# Reading nanobody mutations against a YcfA family protein

Target, a YcfA family protein: MGRLRVLSGREVCSILEQHGFQAVRQRGSHIAMQRQTDGGTVTVPVPNHPELKIGTLLSIIRQSGITRNAFEE

Starting nanobody, numbered sequentially along the chain: EVQLVESGGGLVQPGGSLRLSCAASGFTISDYTMSWVRQAPGKGLEWIGRIGTFGGTTYNPSLQSLVTISRDNSKNTLYLQMNSLRAEDTATYYCAREDADPYTQTDYWGQGTTVTVSS

Here is the predicted structure of the unmutated complex.
């Protein structure tokens, strides 16, 4: 298991976009990222912060269903 | 008024490369997901790829090794780089602005630019 990158909210959104998500709205400091799936939609809130805490990043990875290695060094 | 104007098409030899441009006006290109689509003569529309508001790109898997989408926000312009062109890449190429609202499918399309790949 590799080392997670230190990422901004905007950088995370770019990674999510590479995996089929799109920005659908912004609520205050959060960007709603959404992807269509066979069973409906997946929506992942991303804080628009210059540096995300590691717990926040792990939660985004879990919710998105993207493999952890997309966010690793 | 929203406008998308594609350019850079023309005649190119097989194996060649070409970069298409899409000049946008009436909106800020980085605020939207932008895409490229093509239509070969007598065929349906074929999706090439997209670039999201945060710069992430996604491509049609069959074209992924041949194309690169980029943008220059200071020029409000979207680009499609195409390499190793083949006769089957002959088509009219369109850029499009996507609406991210899942219940609204409003798209704006350019008029297209024609690429002909021929010896």
């Amino acid at each position: 298991m590799g080392r997670l990158r230190v990422l901004s909210g905007r950088e995370v959104c770019s990674i999510l976009e590479q995996h089929g998500f799109q920005a659908v709205r912004q609520r205050g400091s959060h960007i709603a990222m959404q992807r269509q799936t066979d069973g409906g939609t997946v929506t992942v809130p991303v804080p628009n912060h210059p540096e995300l805490k590691i717990g926040t990043l792990l939660s985004i990875i879990r919710q998105s269903g993207i493999t952890r290695n997309a966010f690793e060094e | 008024e929203v406008q998308l104007v594609e350019s850079g098409g023309g005649l190119v030899q097989p194996g060649g490369s070409l970069r298409l441009s899409c000049a946008a006006s009436g909106f800020t290109i980085s605020d939207y997901t932008m895409s490229w689509v093509r239509q070969a003569p007598g065929k349906g529309l074929e999706w090439i790829g997209r670039i999201g508001t945060f710069g992430g790109t996604t491509y049609n898997p069959s074209l992924q090794s041949l194309v690169t989408i980029s943008r220059d926000n200071s020029k409000n312009t979207l680009y499609l780089q195409m390499n190793s062109l083949r006769a089957e890449d002959t088509a009219t190429y369109y850029c499009a602005r996507e609406d991210a609202d899942p219940y609204t499918q409003t798209d704006y399309w350019g008029q297209g630019t024609t690429v002909t790949v021929s010896s």

All structures and binding effects described here are computed predictions, not measurements.

## G52D + G56H

Problem: In the binder's CDR2 loop, G52 grazes target E17, while the G56 backbone hydrogen-bonds to target S14 and E17. What happens when both glycines gain side chains?

Solution: The variant is far inferior by the score, so the start remains the parent sequence. No reliable binding pose is predicted. Larger residues may crowd the target helix, though either mutation could be responsible.

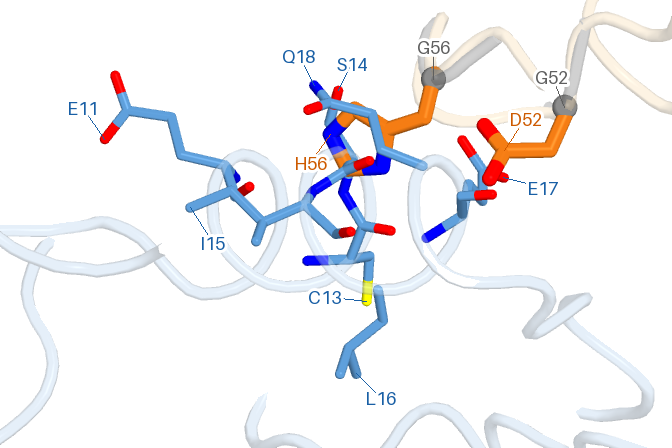
G52D + G56H on the parent pose, with old residues gray, new side chains orange and target residues, including S14 and E17, blue. Each close-up shows one of several predicted models, with close polar atoms joined by dashes; the text counts only contacts that most of the models share.

## F54K

Problem: Binder F54, in CDR2, rests against target R10, C13, S14, E17 and I31, and its backbone hydrogen-bonds to S14 and E17. How does lysine compare?

Solution: By the score it is far inferior, and it is dropped. The model cannot place this variant confidently. A flexible, charged chain probably cannot replace a flat ring on this partly nonpolar patch, especially beside positive target R10.

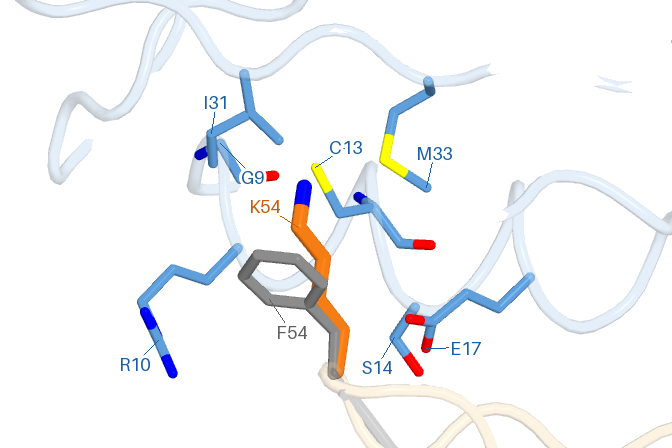
F54K on the parent pose, with target R10, C13, E17 and I31.

## G52P + F54V

Problem: Binder G52 lies at the edge of target E17, and F54 spans the target helix and I31. What do a rigid proline and a smaller hydrophobic residue do here?

Solution: The pair is far inferior by the score and is discarded. Its pose is uncertain. Proline may distort the loop and valine may underfill the ring's site, but their effects cannot be separated.

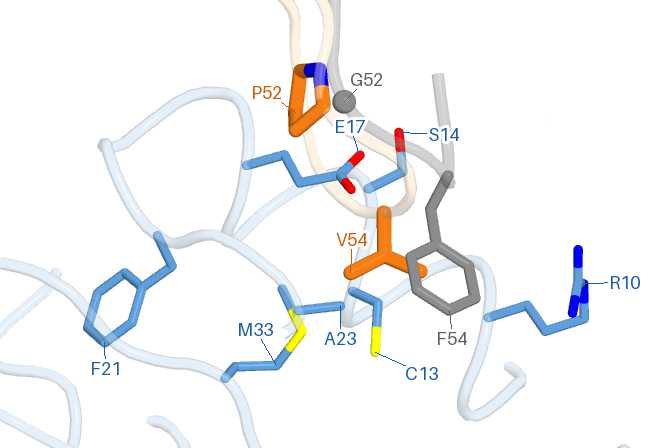
G52P + F54V on the parent pose, with target R10, C13 and E17.

## E98I + D101T

Problem: In the binder's CDR3, E98 brushes target Q22, and D101 has no consistent target contact. What follows from replacing both acids with neutral residues?

Solution: This variant is far superior by the score and becomes the parent sequence. I98 still only brushes Q22, but T101 lies against target V24, and binder T104 gains a hydrogen bond to Q22. Shedding charge may ease the loop's approach to nonpolar V24, although neither mutation can be credited alone.

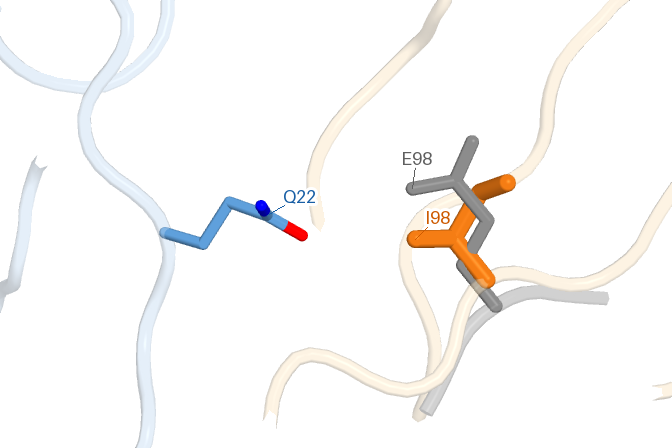
E98I beside target Q22.

## G52A

Problem: Binder G52 makes only marginal contact with target E17. What does adding a methyl group do?

Solution: The result is far inferior by the score, so glycine stays. No dependable pose emerges. Position 52 may lack room for any side chain, or need a backbone shape that favors glycine. Either would also fit the aspartate and proline variants.

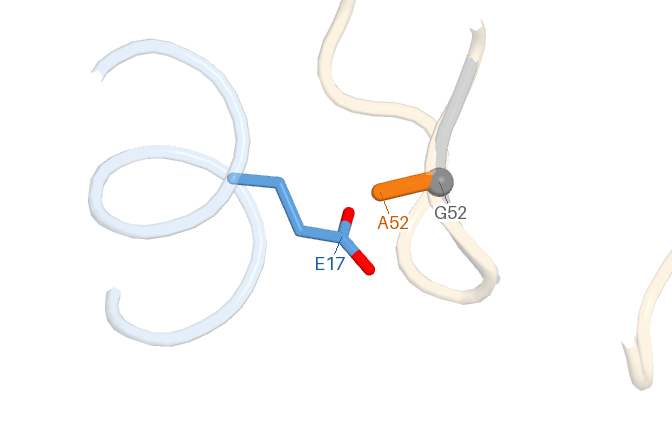
G52A on the parent pose, with target E17.

## F54Y + G56L

Problem: Binder F54 covers the target helix, A23 and I31, and the G56 backbone bonds to target S14 and E17. How do a ring hydroxyl and a leucine fare?

Solution: Together they are far inferior by the score, and neither is kept. The binder's placement becomes uncertain. Burying a hydroxyl could be costly, or leucine could disrupt the glycine turn, as histidine may have done.

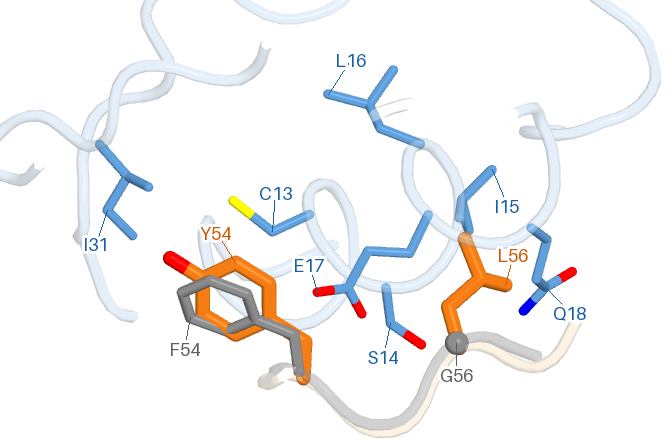
F54Y + G56L on the parent pose, with target C13, S14, E17 and I31.

## T58L

Problem: Binder T58, in CDR2, hydrogen-bonds to the backbone of target E17. What comes of exchanging it for a larger, nonpolar leucine?

Solution: Leucine is superior by the score and joins the parent sequence. The hydrogen bond gives way to light contacts with target E17, Q18 and G20. Perhaps nonpolar bulk suits this edge, where water could compete for a hydrogen bond.

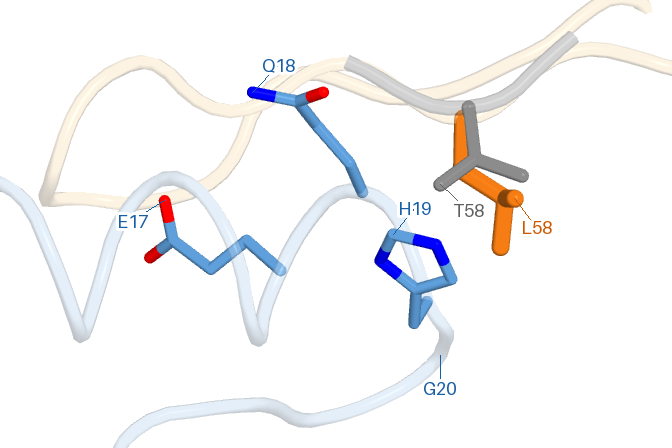
T58L with target E17, Q18, H19 and G20.

## D107Y

Problem: Binder D107, in CDR3, has no lasting contact with the target. How does tyrosine compare?

Solution: Superior by the score, D107Y is carried forward. Y107 makes no lasting contact either, but binder P102 now meets target V24 and forms a backbone hydrogen bond to target Q34. Target Q22 loses its packing with binder R50 and its bond to binder T104. The benefit seems indirect, possibly through a shift in the loop.

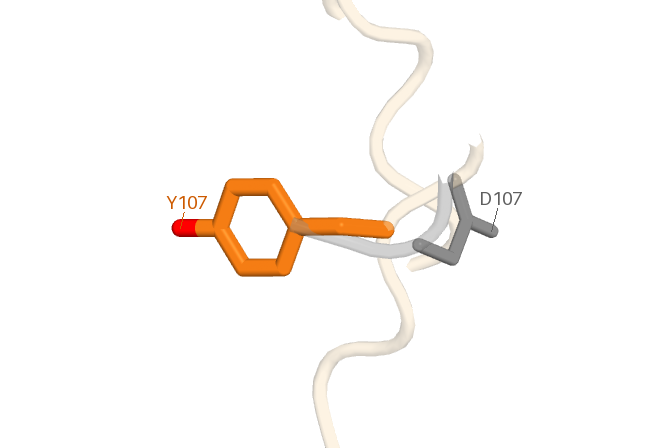
D107Y, with no target residue near enough to draw.

## R50K

Problem: Binder R50, in CDR2, hydrogen-bonds to the backbone of target G20. What happens with lysine, which is also positive but shorter?

Solution: The two are about level by the score, and R50 stays. K50 only skims G20, while binder Q105 gains a hydrogen bond to target Q22, which may offset the loss.

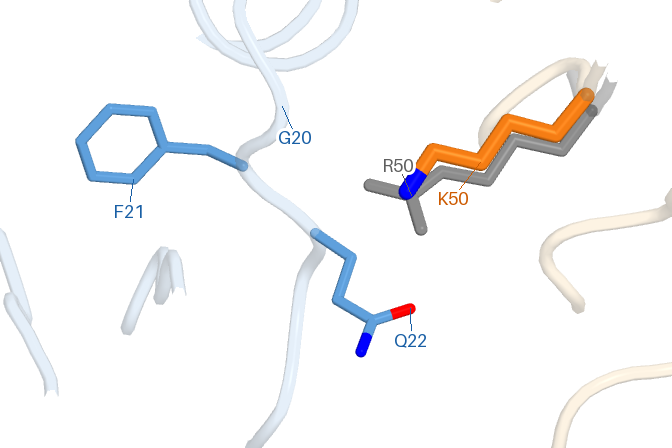
R50K with target G20, F21 and Q22.

## T33L + F54E

Problem: Binder T33, in CDR1, lightly touches target Q22, while F54 sits against the target helix and I31. What is the effect of leucine and glutamate, respectively?

Solution: By the score the variant is far inferior, leaving the parent sequence unchanged. There is no trustworthy pose to inspect. Glutamate removes the ring and may repel target E17, though T33L could also contribute.

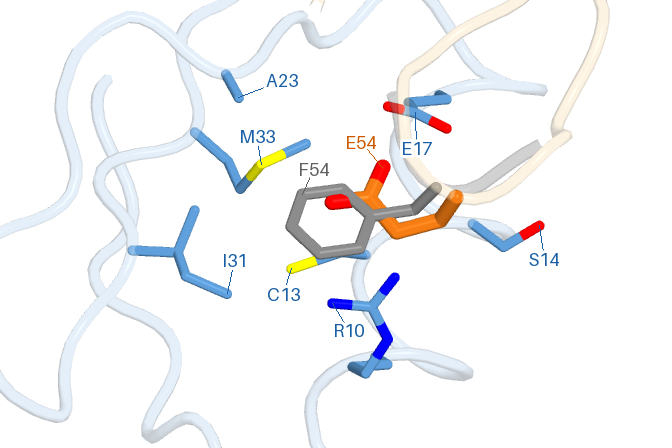
F54E on the parent pose, with target R10, C13, E17 and I31.

## T101A

Problem: Binder T101 now has only glancing contact with target V24 and Q34. What does trimming it to alanine do?

Solution: The score hardly moves, and T101 is retained. Alanine keeps both light contacts. The backbone bond to Q34 passes from binder P102 to Y103, which also leans on Q34, and binder R50 meets target Q22. Threonine's hydroxyl appears dispensable.

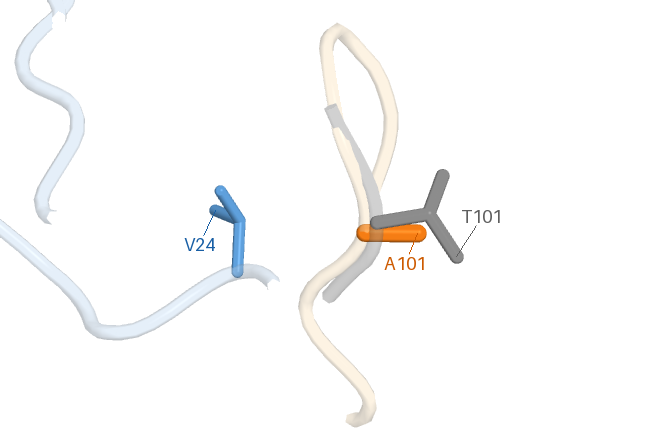
T101A beside target V24.

## R50T

Problem: Binder R50 reaches the backbone of target G20 with a hydrogen bond. How does a short, neutral threonine fare?

Solution: It is comparable by the score and is not adopted. T50 has no persistent target contact. Taken with lysine, this suggests that neither the bond nor the charge matters much.

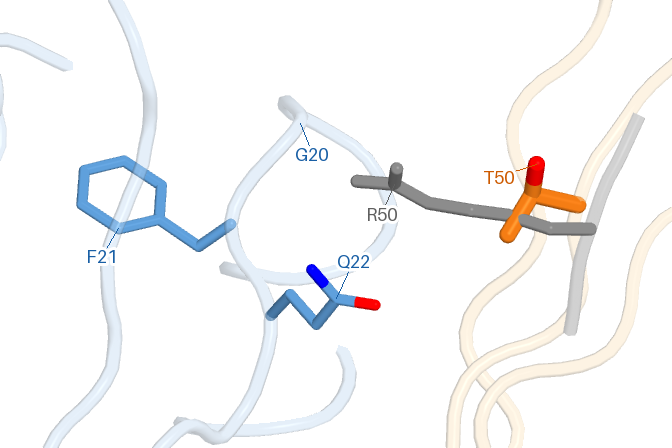
R50T with target G20, F21 and Q22.

## L58I

Problem: Binder L58 grazes target E17, Q18 and G20. What if its branch moves closer to the backbone?

Solution: Isoleucine roughly ties by the score, so L58 remains. I58 nestles against target Q18 and H19, suggesting that either nonpolar shape serves here.

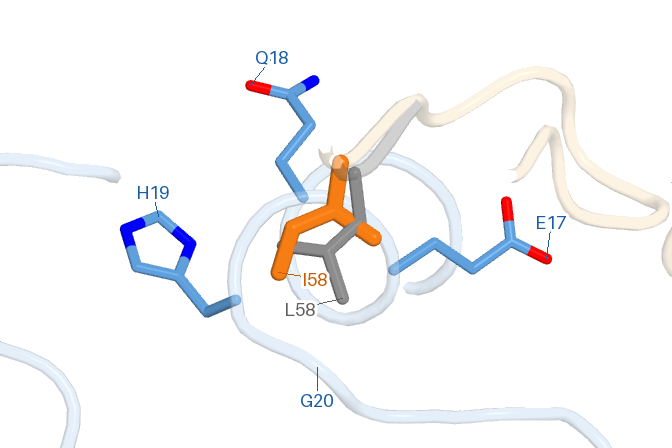
L58I with target E17, Q18, H19 and G20.

## T57I

Problem: Binder T57, in CDR2, sits at the fringe of target E17 and Q18. What does a more hydrophobic side chain do?

Solution: The variant is about equal by the score and is set aside. I57 just reaches Q18, and binder Q105 gains a hydrogen bond to target Q22. Position 57 probably contacts too little surface to matter.

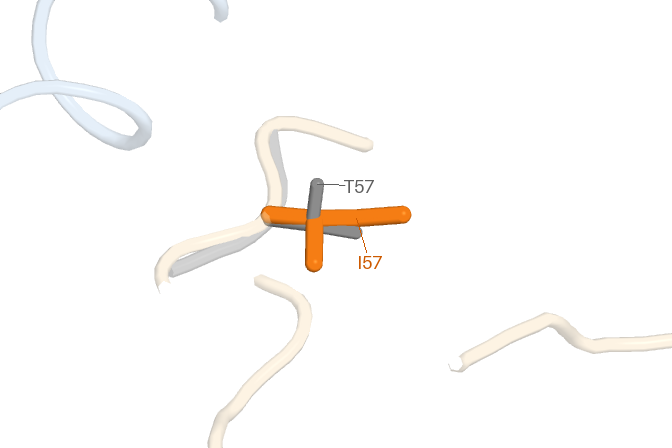
T57I, with no target residue within drawing distance.

## T57S

Problem: Binder T57, in faint contact with target E17 and Q18, now loses its methyl group. How does serine compare?

Solution: By the score little changes, and threonine stays. S57 keeps the same faint contacts, while target Q22 gains packing from binder R50 and loses it from binder A100. The position appears tolerant.

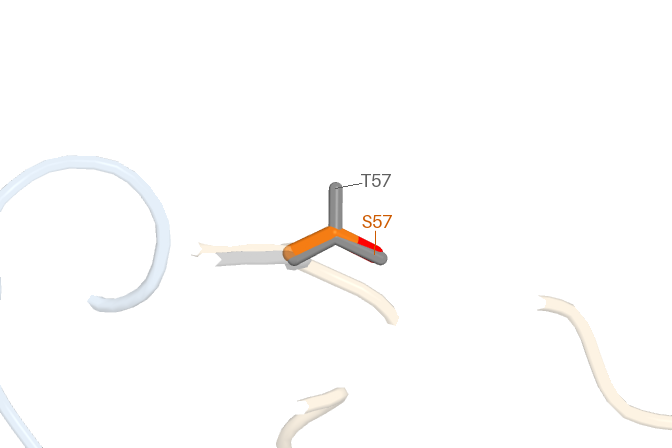
T57S, with no target residue close enough to show.

## F54A + L58S

Problem: Binder F54 lies across the target helix and I31, and L58 brushes target E17, Q18 and G20. What happens when both shrink?

Solution: The combination is far inferior by the score and is dropped. The prediction settles on no clear pose. Losing the ring is a plausible cause, given F54K, but serine's share is unknown.

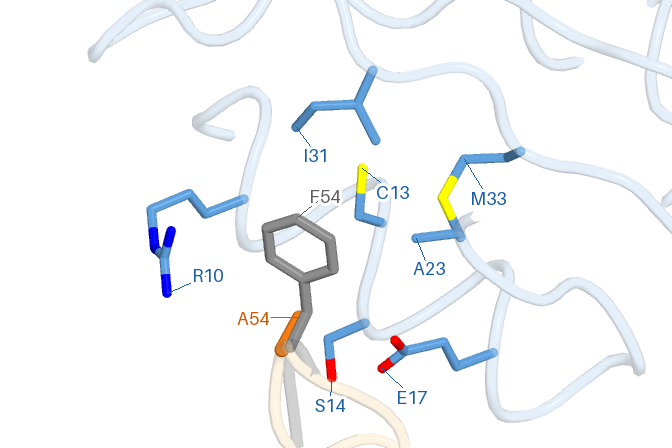
F54A on the parent pose, with target R10, C13, E17 and I31.

## T57I + A100V

Problem: Binder T57 skims target E17 and Q18, while A100, in CDR3, rests on target Q22. What does adding nonpolar bulk at both sites do?

Solution: The variant roughly matches the parent sequence by the score and is not kept. I57 grazes Q18, and V100 contacts target Q22 and V24. Binder R50 and Q105 engage Q22, and binder F54 reaches target A23, but binder P102 loses its bond to target Q34. These changes may cancel out.

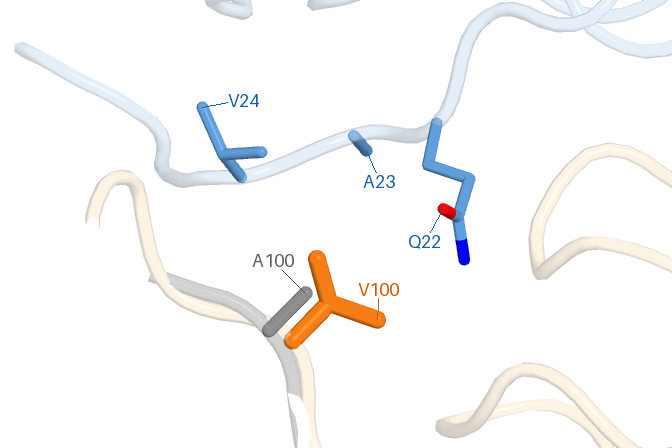
A100V with target Q22, A23 and V24.

## T58L + E98I + D101T + D107Y

The best design carries these mutations. It is far superior to the start by the score, and its interface is predicted with confidence.

Final nanobody: EVQLVESGGGLVQPGGSLRLSCAASGFTISDYTMSWVRQAPGKGLEWIGRIGTFGGTLYNPSLQSLVTISRDNSKNTLYLQMNSLRAEDTATYYCARIDATPYTQTYYWGQGTTVTVSS

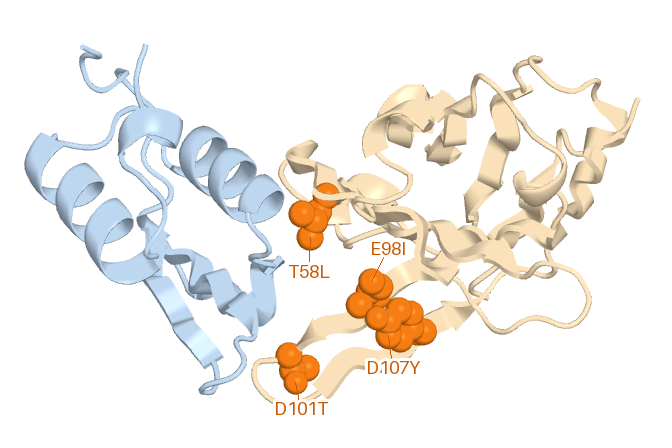
The final complex, with the target pale blue, the binder pale orange and the side chains that differ from the start as orange spheres.

## What this target wants from a binder

The predictions favor a CDR2 that fits closely against the target helix, with the backbone of binder residues 53 to 56 hydrogen-bonding to target E17, and F54 and G56 also bonding to target S14. They favor phenylalanine at 54 and glycine at 52. Every variant replacing F54, G52 or G56 is far inferior by the score, so such changes are best avoided, although only F54K and G52A are tested alone.

At binder position 58, the predictions prefer leucine or isoleucine to threonine. In CDR3, they favor fewer acidic side chains, as in E98I + D101T and D107Y, with binder A100 against target Q22 and binder P102 engaging target V24 and Q34. Binder positions 50 and 57 tolerate the substitutions tried, and 101 accepts alanine as readily as threonine. Extra contacts alone do not guarantee stronger predicted binding.